# A two-helix minibinder for an EF-hand protein

Our target is a eukaryotic protein containing EF-hand domains, folds well known for binding calcium. The site is largely helical and spans both halves of its chain, with methionines, leucines and phenylalanines bordered by glutamates.

Here is the target: MSNNIYAEDVLPEDQIAEFQEAFSMLDKDGDGCITFEELASAIKSLDQNPTEEELRNMINEVDLDGNGTIEFLEFLKLMATKMKENEAQEELKEAFKVFDKDQDGYISPNELRHVMMNLGEKLTDEELEQMILEADSDGDGQVNYEEFARMMLLAV

And here is the starting binder, 64 residues long: PPKSKKEQIAELKALLAIYKWRAKVKVKKVEDNGGDKKLKRKYRSKLIIKFLIVNAKIKEVENQ

The binder's helix 1 lies mainly against the target's C-terminal half, and helix 2 mainly against its N-terminal half. All structures and binding effects here are computed estimates that experiments would have to confirm.

Mutations are always in the binder. We compare each mutant with the working design, the best so far, and carry its mutations forward only if it does better.

## The core and its rim

From what the model says, L47→E/I48→A likely diminishes binding. No reliable pose emerges. Binder L47 rested on target V156, and I48 on a patch including target F19, F75 and M79. Adding charge and removing bulk probably both suit these oily surfaces poorly.

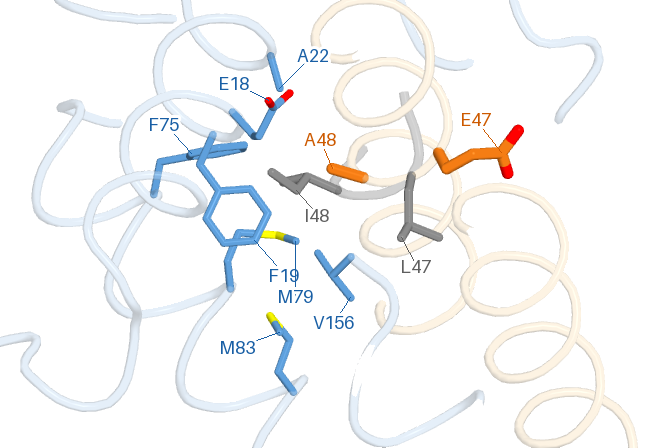
L47→E/I48→A near target F19, F75, M79 and V156, with old side chains gray, new ones orange and target residues blue. These views use one predicted model apiece and draw its polar contacts as dashes; the text goes by what most predictions agree on, which may be fewer bonds.

The K28→R/K46→E variant shows better predicted binding and becomes the working design. Binder K28 merely lay against target E134, whereas arginine adds a salt bridge. Position 46 touches target L46 before and after. The bridge is a plausible explanation, though the mutations arrive together.

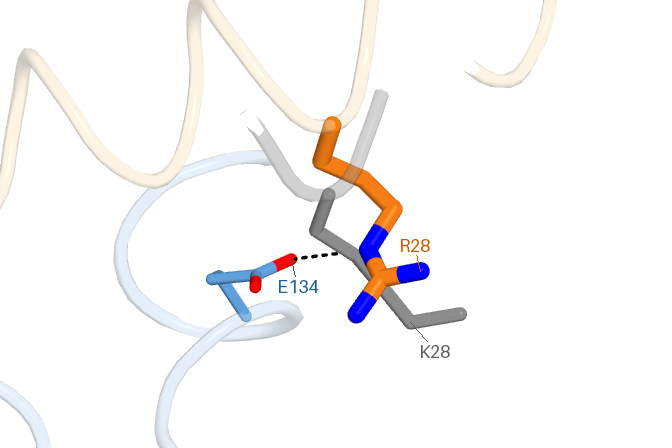
K28→R beside target E134.

With W21→G, we likely have a poorer binder, and one the model cannot place with confidence. The tryptophan filled a pocket lined by target L112, M131, A135, F148 and M151, and hydrogen-bonded to the backbone of M131. Glycine offers nothing to fill that space and also favors helices less.

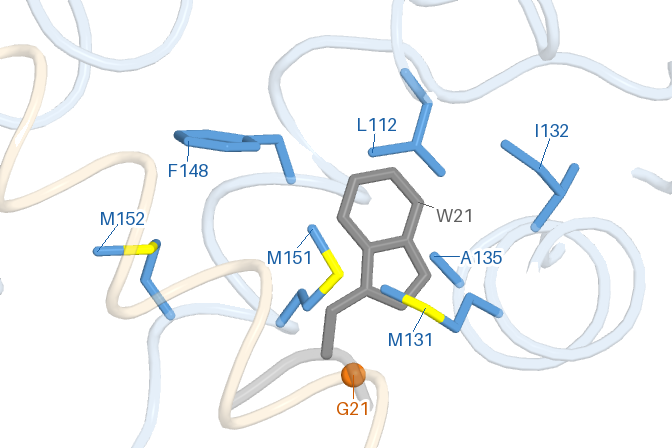
W21→G among target L112, M131, F148 and M151.

## Charged edges and the middle of helix 2

For R41→K/R44→Q/N63→S, the computed verdict is neutral for binding. Q44 gives up the salt bridge to target E18 but keeps a hydrogen bond to the backbone of target V156, while K41 gains a bridge to target E21. Position 63 hardly reached the target anyway. One bridge may compensate for the other.

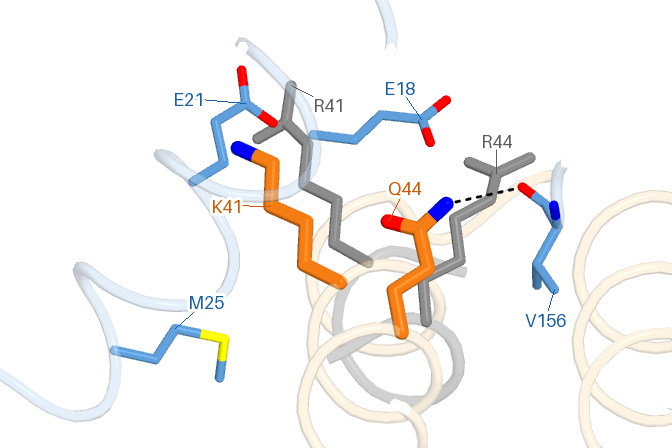
R41→K/R44→Q near target E18, E21 and V156.

Grafting R22→I/K57→T onto the working design loosens its predicted grip. Isoleucine still lies against target M116 and M131, but loses arginine's salt bridges to target E121 and E127 and its hydrogen bond to the target's K122 backbone. T57 trades a bridge to target E54 for a hydrogen bond. These acidic edges seem to prefer positive partners.

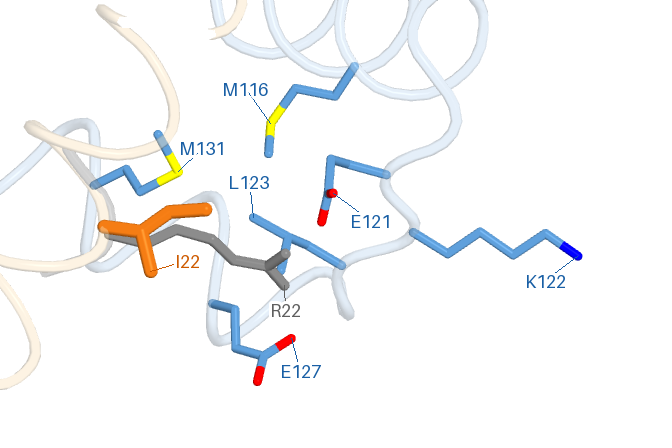
R22→I near target M116, E121, E127 and M131.

The model says S45→I/I49→V likely diminishes binding sharply, and it finds no dependable arrangement. Binder S45 sat against target A22 and M25, and I49 against target L26 and L46. Isoleucine may crowd the first spot while valine underfills the second.

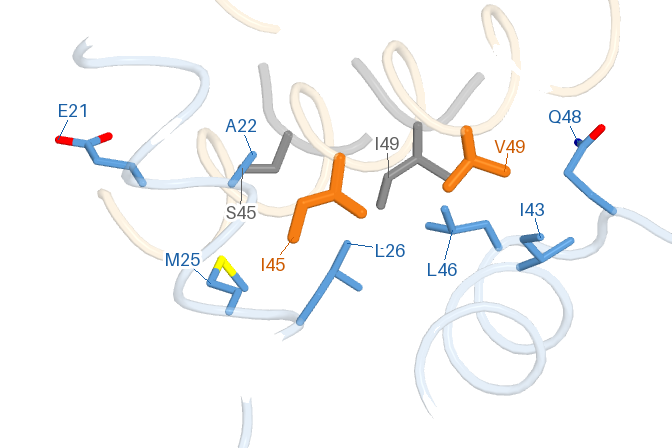
S45→I/I49→V near target A22, M25, L26 and L46.

The A10→I/E46→K/L47→D variant shows poorer predicted binding, with its placement uncertain. Binder A10 only grazed target V98, and K46 restores the starting residue. Aspartate replaces a leucine that lay on target L154, so charge on a nonpolar contact is again a suspect, though not an isolated one.

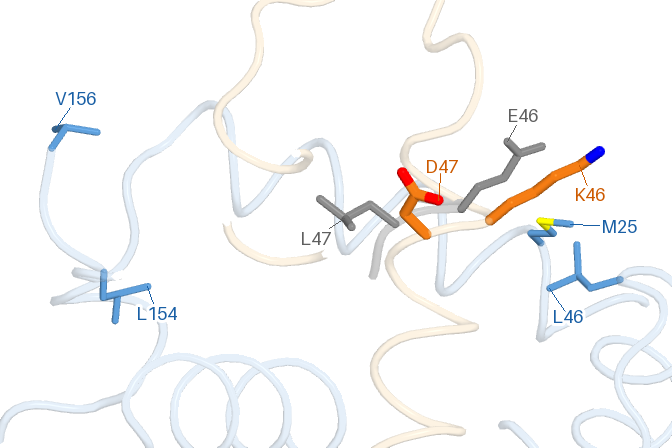
E46→K/L47→D near target L46, L154 and V156.

## The nonpolar faces

Put W21→F/L52→F in the binder, and it is likely far poorer than the working design. No trustworthy pose remains. Phenylalanine is smaller than tryptophan and cannot donate its hydrogen bond to target M131. Position 52, meanwhile, grows where leucine met target M58, F75, L78 and M79. This mutant alone cannot separate those effects.

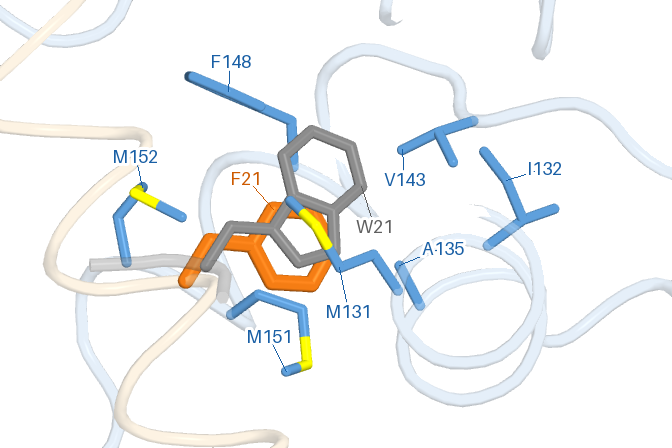
W21→F among target M131, A135, F148 and M151.

The verdict on E11→L is neutral for predicted binding. Either side chain rests on target L119, so making this contact more hydrophobic apparently buys nothing.

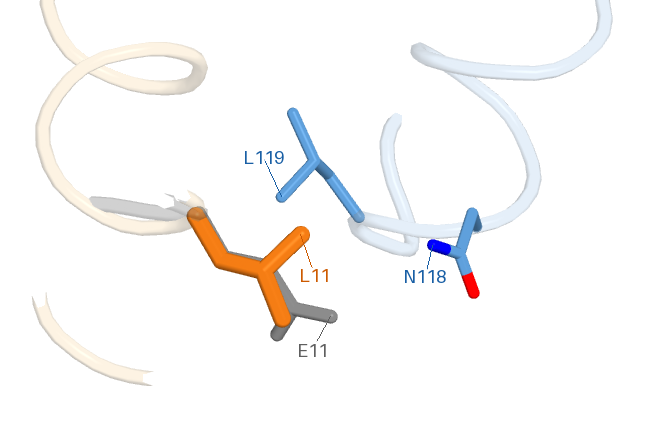
E11→L beside target N118 and L119.

Adding A17→P/I48→L/L52→V weakens the modelled grip. Valine keeps target M58 but no longer reaches F75, L78 or M79. Binder L48 stays on target F19 and M79, shifting from E18 and A22 toward F75. Proline loses target F99 and may strain helix 1. Lost packing and backbone strain could both contribute.

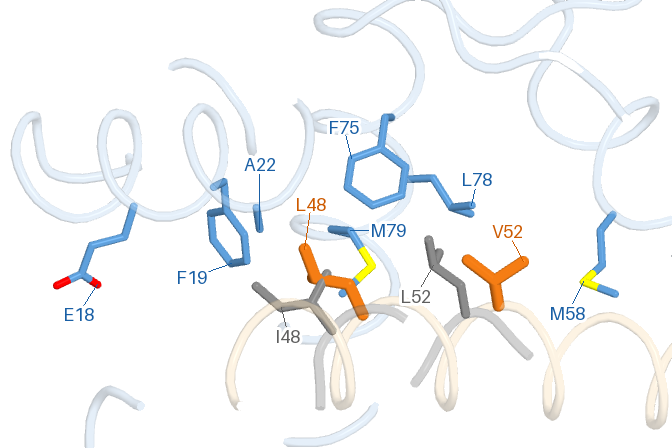
I48→L/L52→V near target F19, M58, F75, L78 and M79.

According to the model, E46→A/F51→H likely has no effect on binding. Alanine still touches target L46. Binder F51 lay across target M79, K82, M83, N86 and L154, whereas histidine only brushes M79 and N86. Why that loss costs so little is unclear from the contacts.

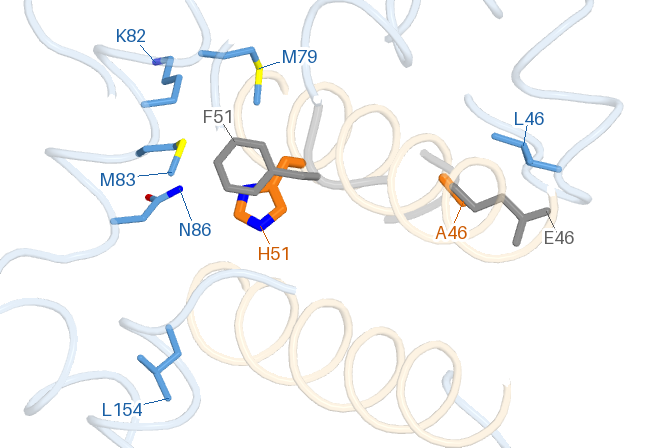
E46→A/F51→H near target L46, M79, M83 and N86.

The I18→E/I48→Y/I49→F variant is expected to bind more poorly. Binder Y48 gains a hydrogen bond to target E18, and F49 extends to target L39 and F75. But the glutamate at binder position 18 loses target F99 and sits near the like charge of target E121. That mismatch may outweigh the new contacts.

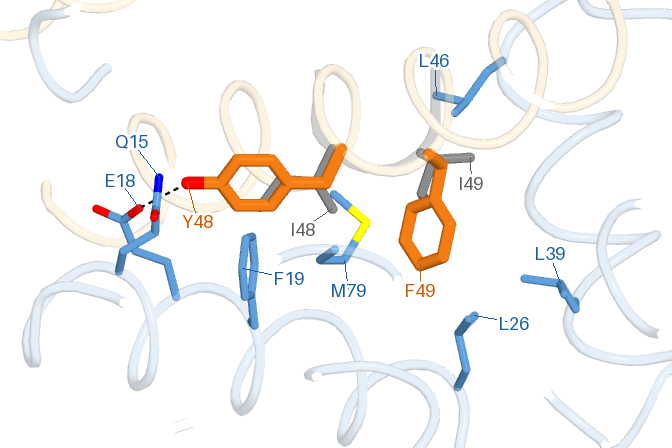
I48→Y/I49→F near target E18, F19, L26, L39 and L46.

K24→M/I49→L likely makes a poorer binder than the working design. Methionine lies along the target's C-terminal tail but loses lysine's hydrogen bonds to the backbone of L153 and A155. Binder L49 keeps target L26 and L46 and adds A42 and I43. The tail may need a hydrogen-bond donor more than extra nonpolar surface.

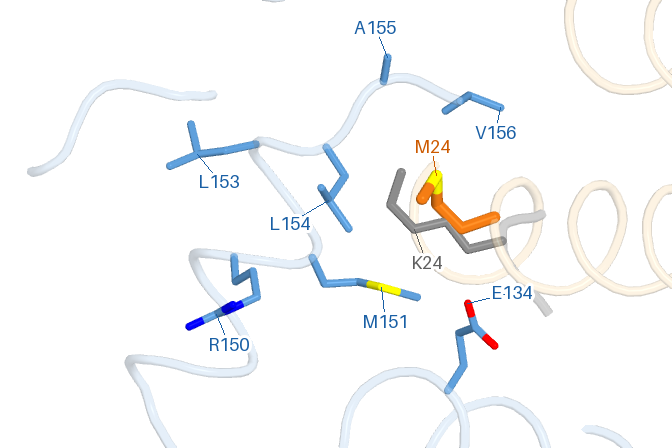
K24→M near target M151, L153, A155 and V156.

## The far end of helix 2 and the face of helix 1

For L52→F/N55→F, the computed verdict is stabilizing, and both mutations join the working design. F52 keeps target F75, L78 and M79 and reaches V62 and I70, though it leaves M58. Where binder N55 touched only target K82, phenylalanine also covers L78, M79, M83 and N86. The rings appear to fill this hydrophobic surface more fully. Since F52 is acceptable here, suspicion for the earlier W21→F/L52→F result falls mainly on losing tryptophan.

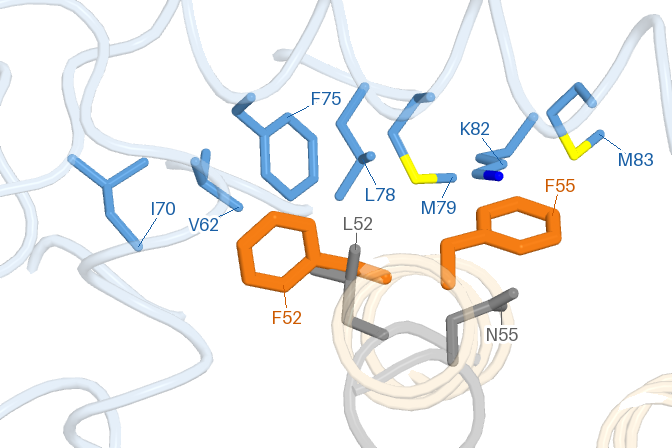
L52→F/N55→F among target V62, I70, F75, M79 and M83.

Grafting on A17→R/R22→K leaves the predicted grip unchanged. Binder R17 keeps alanine's contacts with target F99, F148 and M152 and adds hydrogen bonds to target N86. K22 loses target M116 but preserves the bridges to E121 and E127, suggesting that positive charge matters more here than arginine itself.

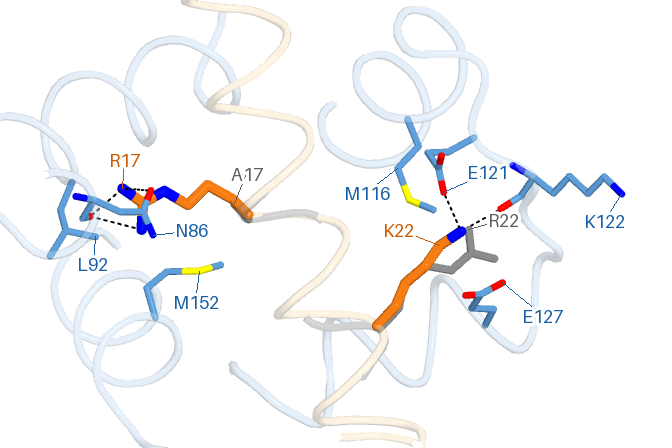
A17→R/R22→K near target N86, E121, E127 and M152.

From what the model says, K13→F/K24→R/E60→T likely enhances binding, so we keep all three. F13 exchanges a salt bridge to target E91 for packing against E91, E94 and A95. R24 retains the hydrogen bond to the target's A155 backbone and adds contact with L154 and V156. T60 still bonds to target N57 and now touches E53 and E54, having shed a negative charge. Any of these could contribute.

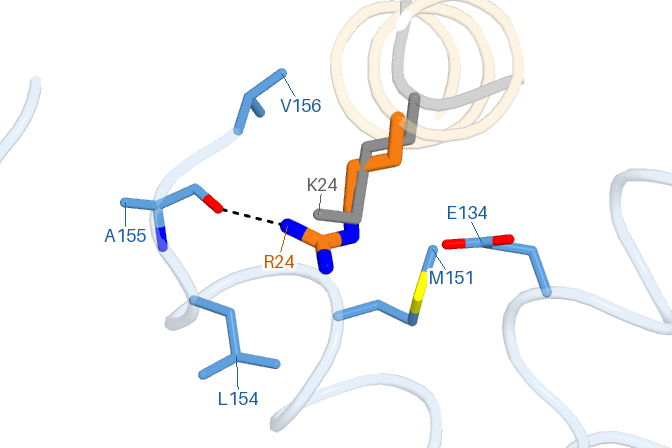
K24→R near target E134, M151, L154, A155 and V156.

The R41→Y/R44→W variant shows much poorer predicted binding. The rings add contacts with target M25 and F19, but position 44 loses both its bridge to target E18 and its backbone bond to target V156. The earlier mutant with Q44 kept that bond and a positive charge at 41. Aromatic bulk seems a poor substitute at this acidic edge.

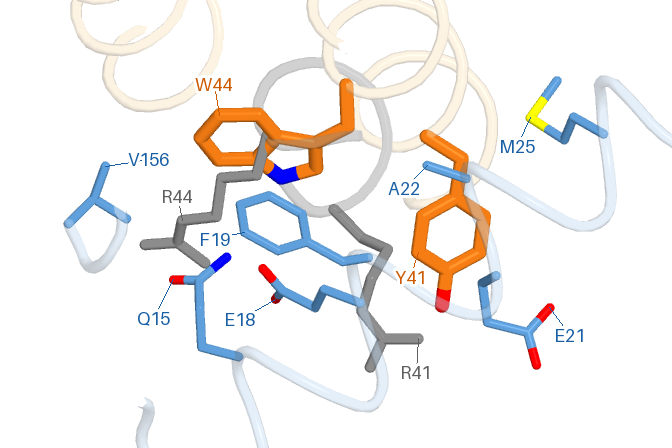
R41→Y/R44→W near target E18, F19, E21, M25 and V156.

Y19→H likely gives a better binder, and it enters the working design. Tyrosine lay against target E121 and hydrogen-bonded to it, whereas histidine scarcely reaches it. Binder A17 regains contact with target F99, but the contacts do not really explain the gain.

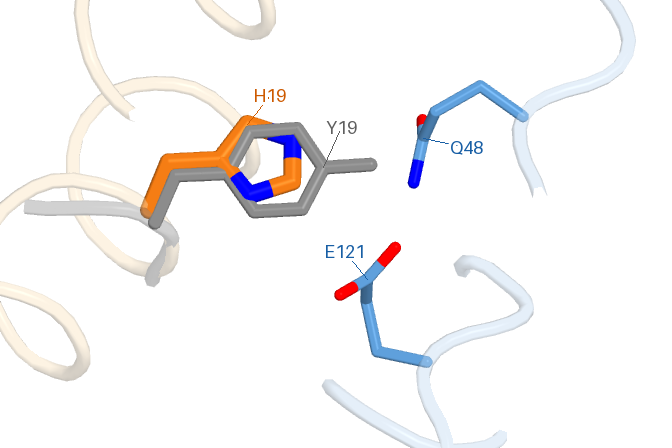
Y19→H near target Q48 and E121.

The modelled verdict on A17→S/S45→A is destabilizing. Binder S17 keeps target F148 and M152 but loses F99. Binder A45 still meets target E21 and A22, without serine's hydrogen bond to the target's E18 backbone. A hydroxyl arrives at a nonpolar spot while another leaves a polar partner, and either could be costly.

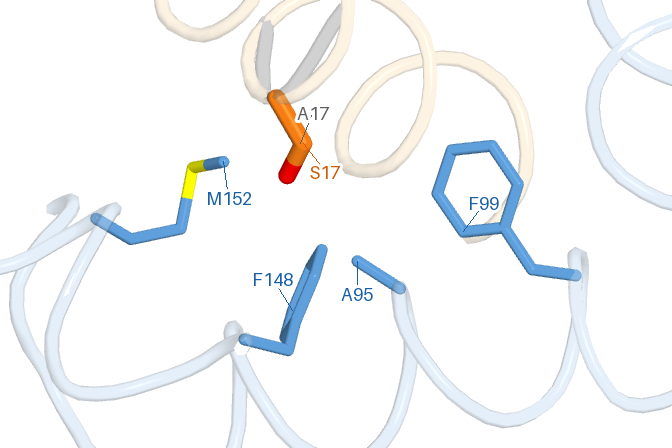
A17→S near target A95, F99, F148 and M152.

## The whole interface

The best design carries K13→F/Y19→H/K24→R/K28→R/K46→E/L52→F/N55→F/E60→T. It is predicted to bind far better than the starting binder, with a confidently modelled interface.

Its sequence is: PPKSKKEQIAELFALLAIHKWRARVKVRKVEDNGGDKKLKRKYRSELIIKFFIVFAKIKTVENQ

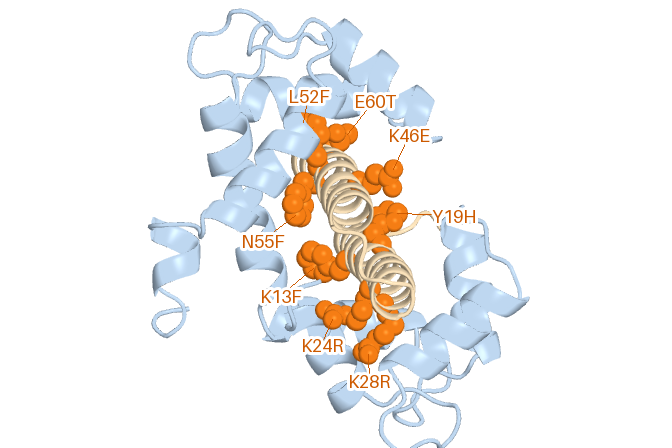
The final complex, with the target pale blue, the binder pale orange and side chains that differ from the start as orange spheres.

So what does this target want? The predictions favor hydrophobic anchors in both of its halves. On binder helix 1, that means W21 in the pocket around target M131 and F148, supported by nonpolar I18. On helix 2, it means L47, I48 and I49, followed by phenylalanines at 52 and 55 near target M79. Apart from W21, this evidence comes from combined mutations.

Around those anchors, the predictions favor positive side chains: arginine or lysine at binder 22 for target E121 and E127, arginine at 28 for target E134, and a hydrogen-bonding arginine at 24 for the target's tail. Binder 44 seems to need a hydrogen-bond donor, and 45 fares best as serine. Positions 11, 46 and 51 look more forgiving.

The models argue against shrinking the anchors, placing acids at binder 18 or 47, putting proline or serine at 17, and replacing the arginines at 41 and 44 with aromatic rings. Extra contacts appear to help only when their chemistry suits the surface they meet.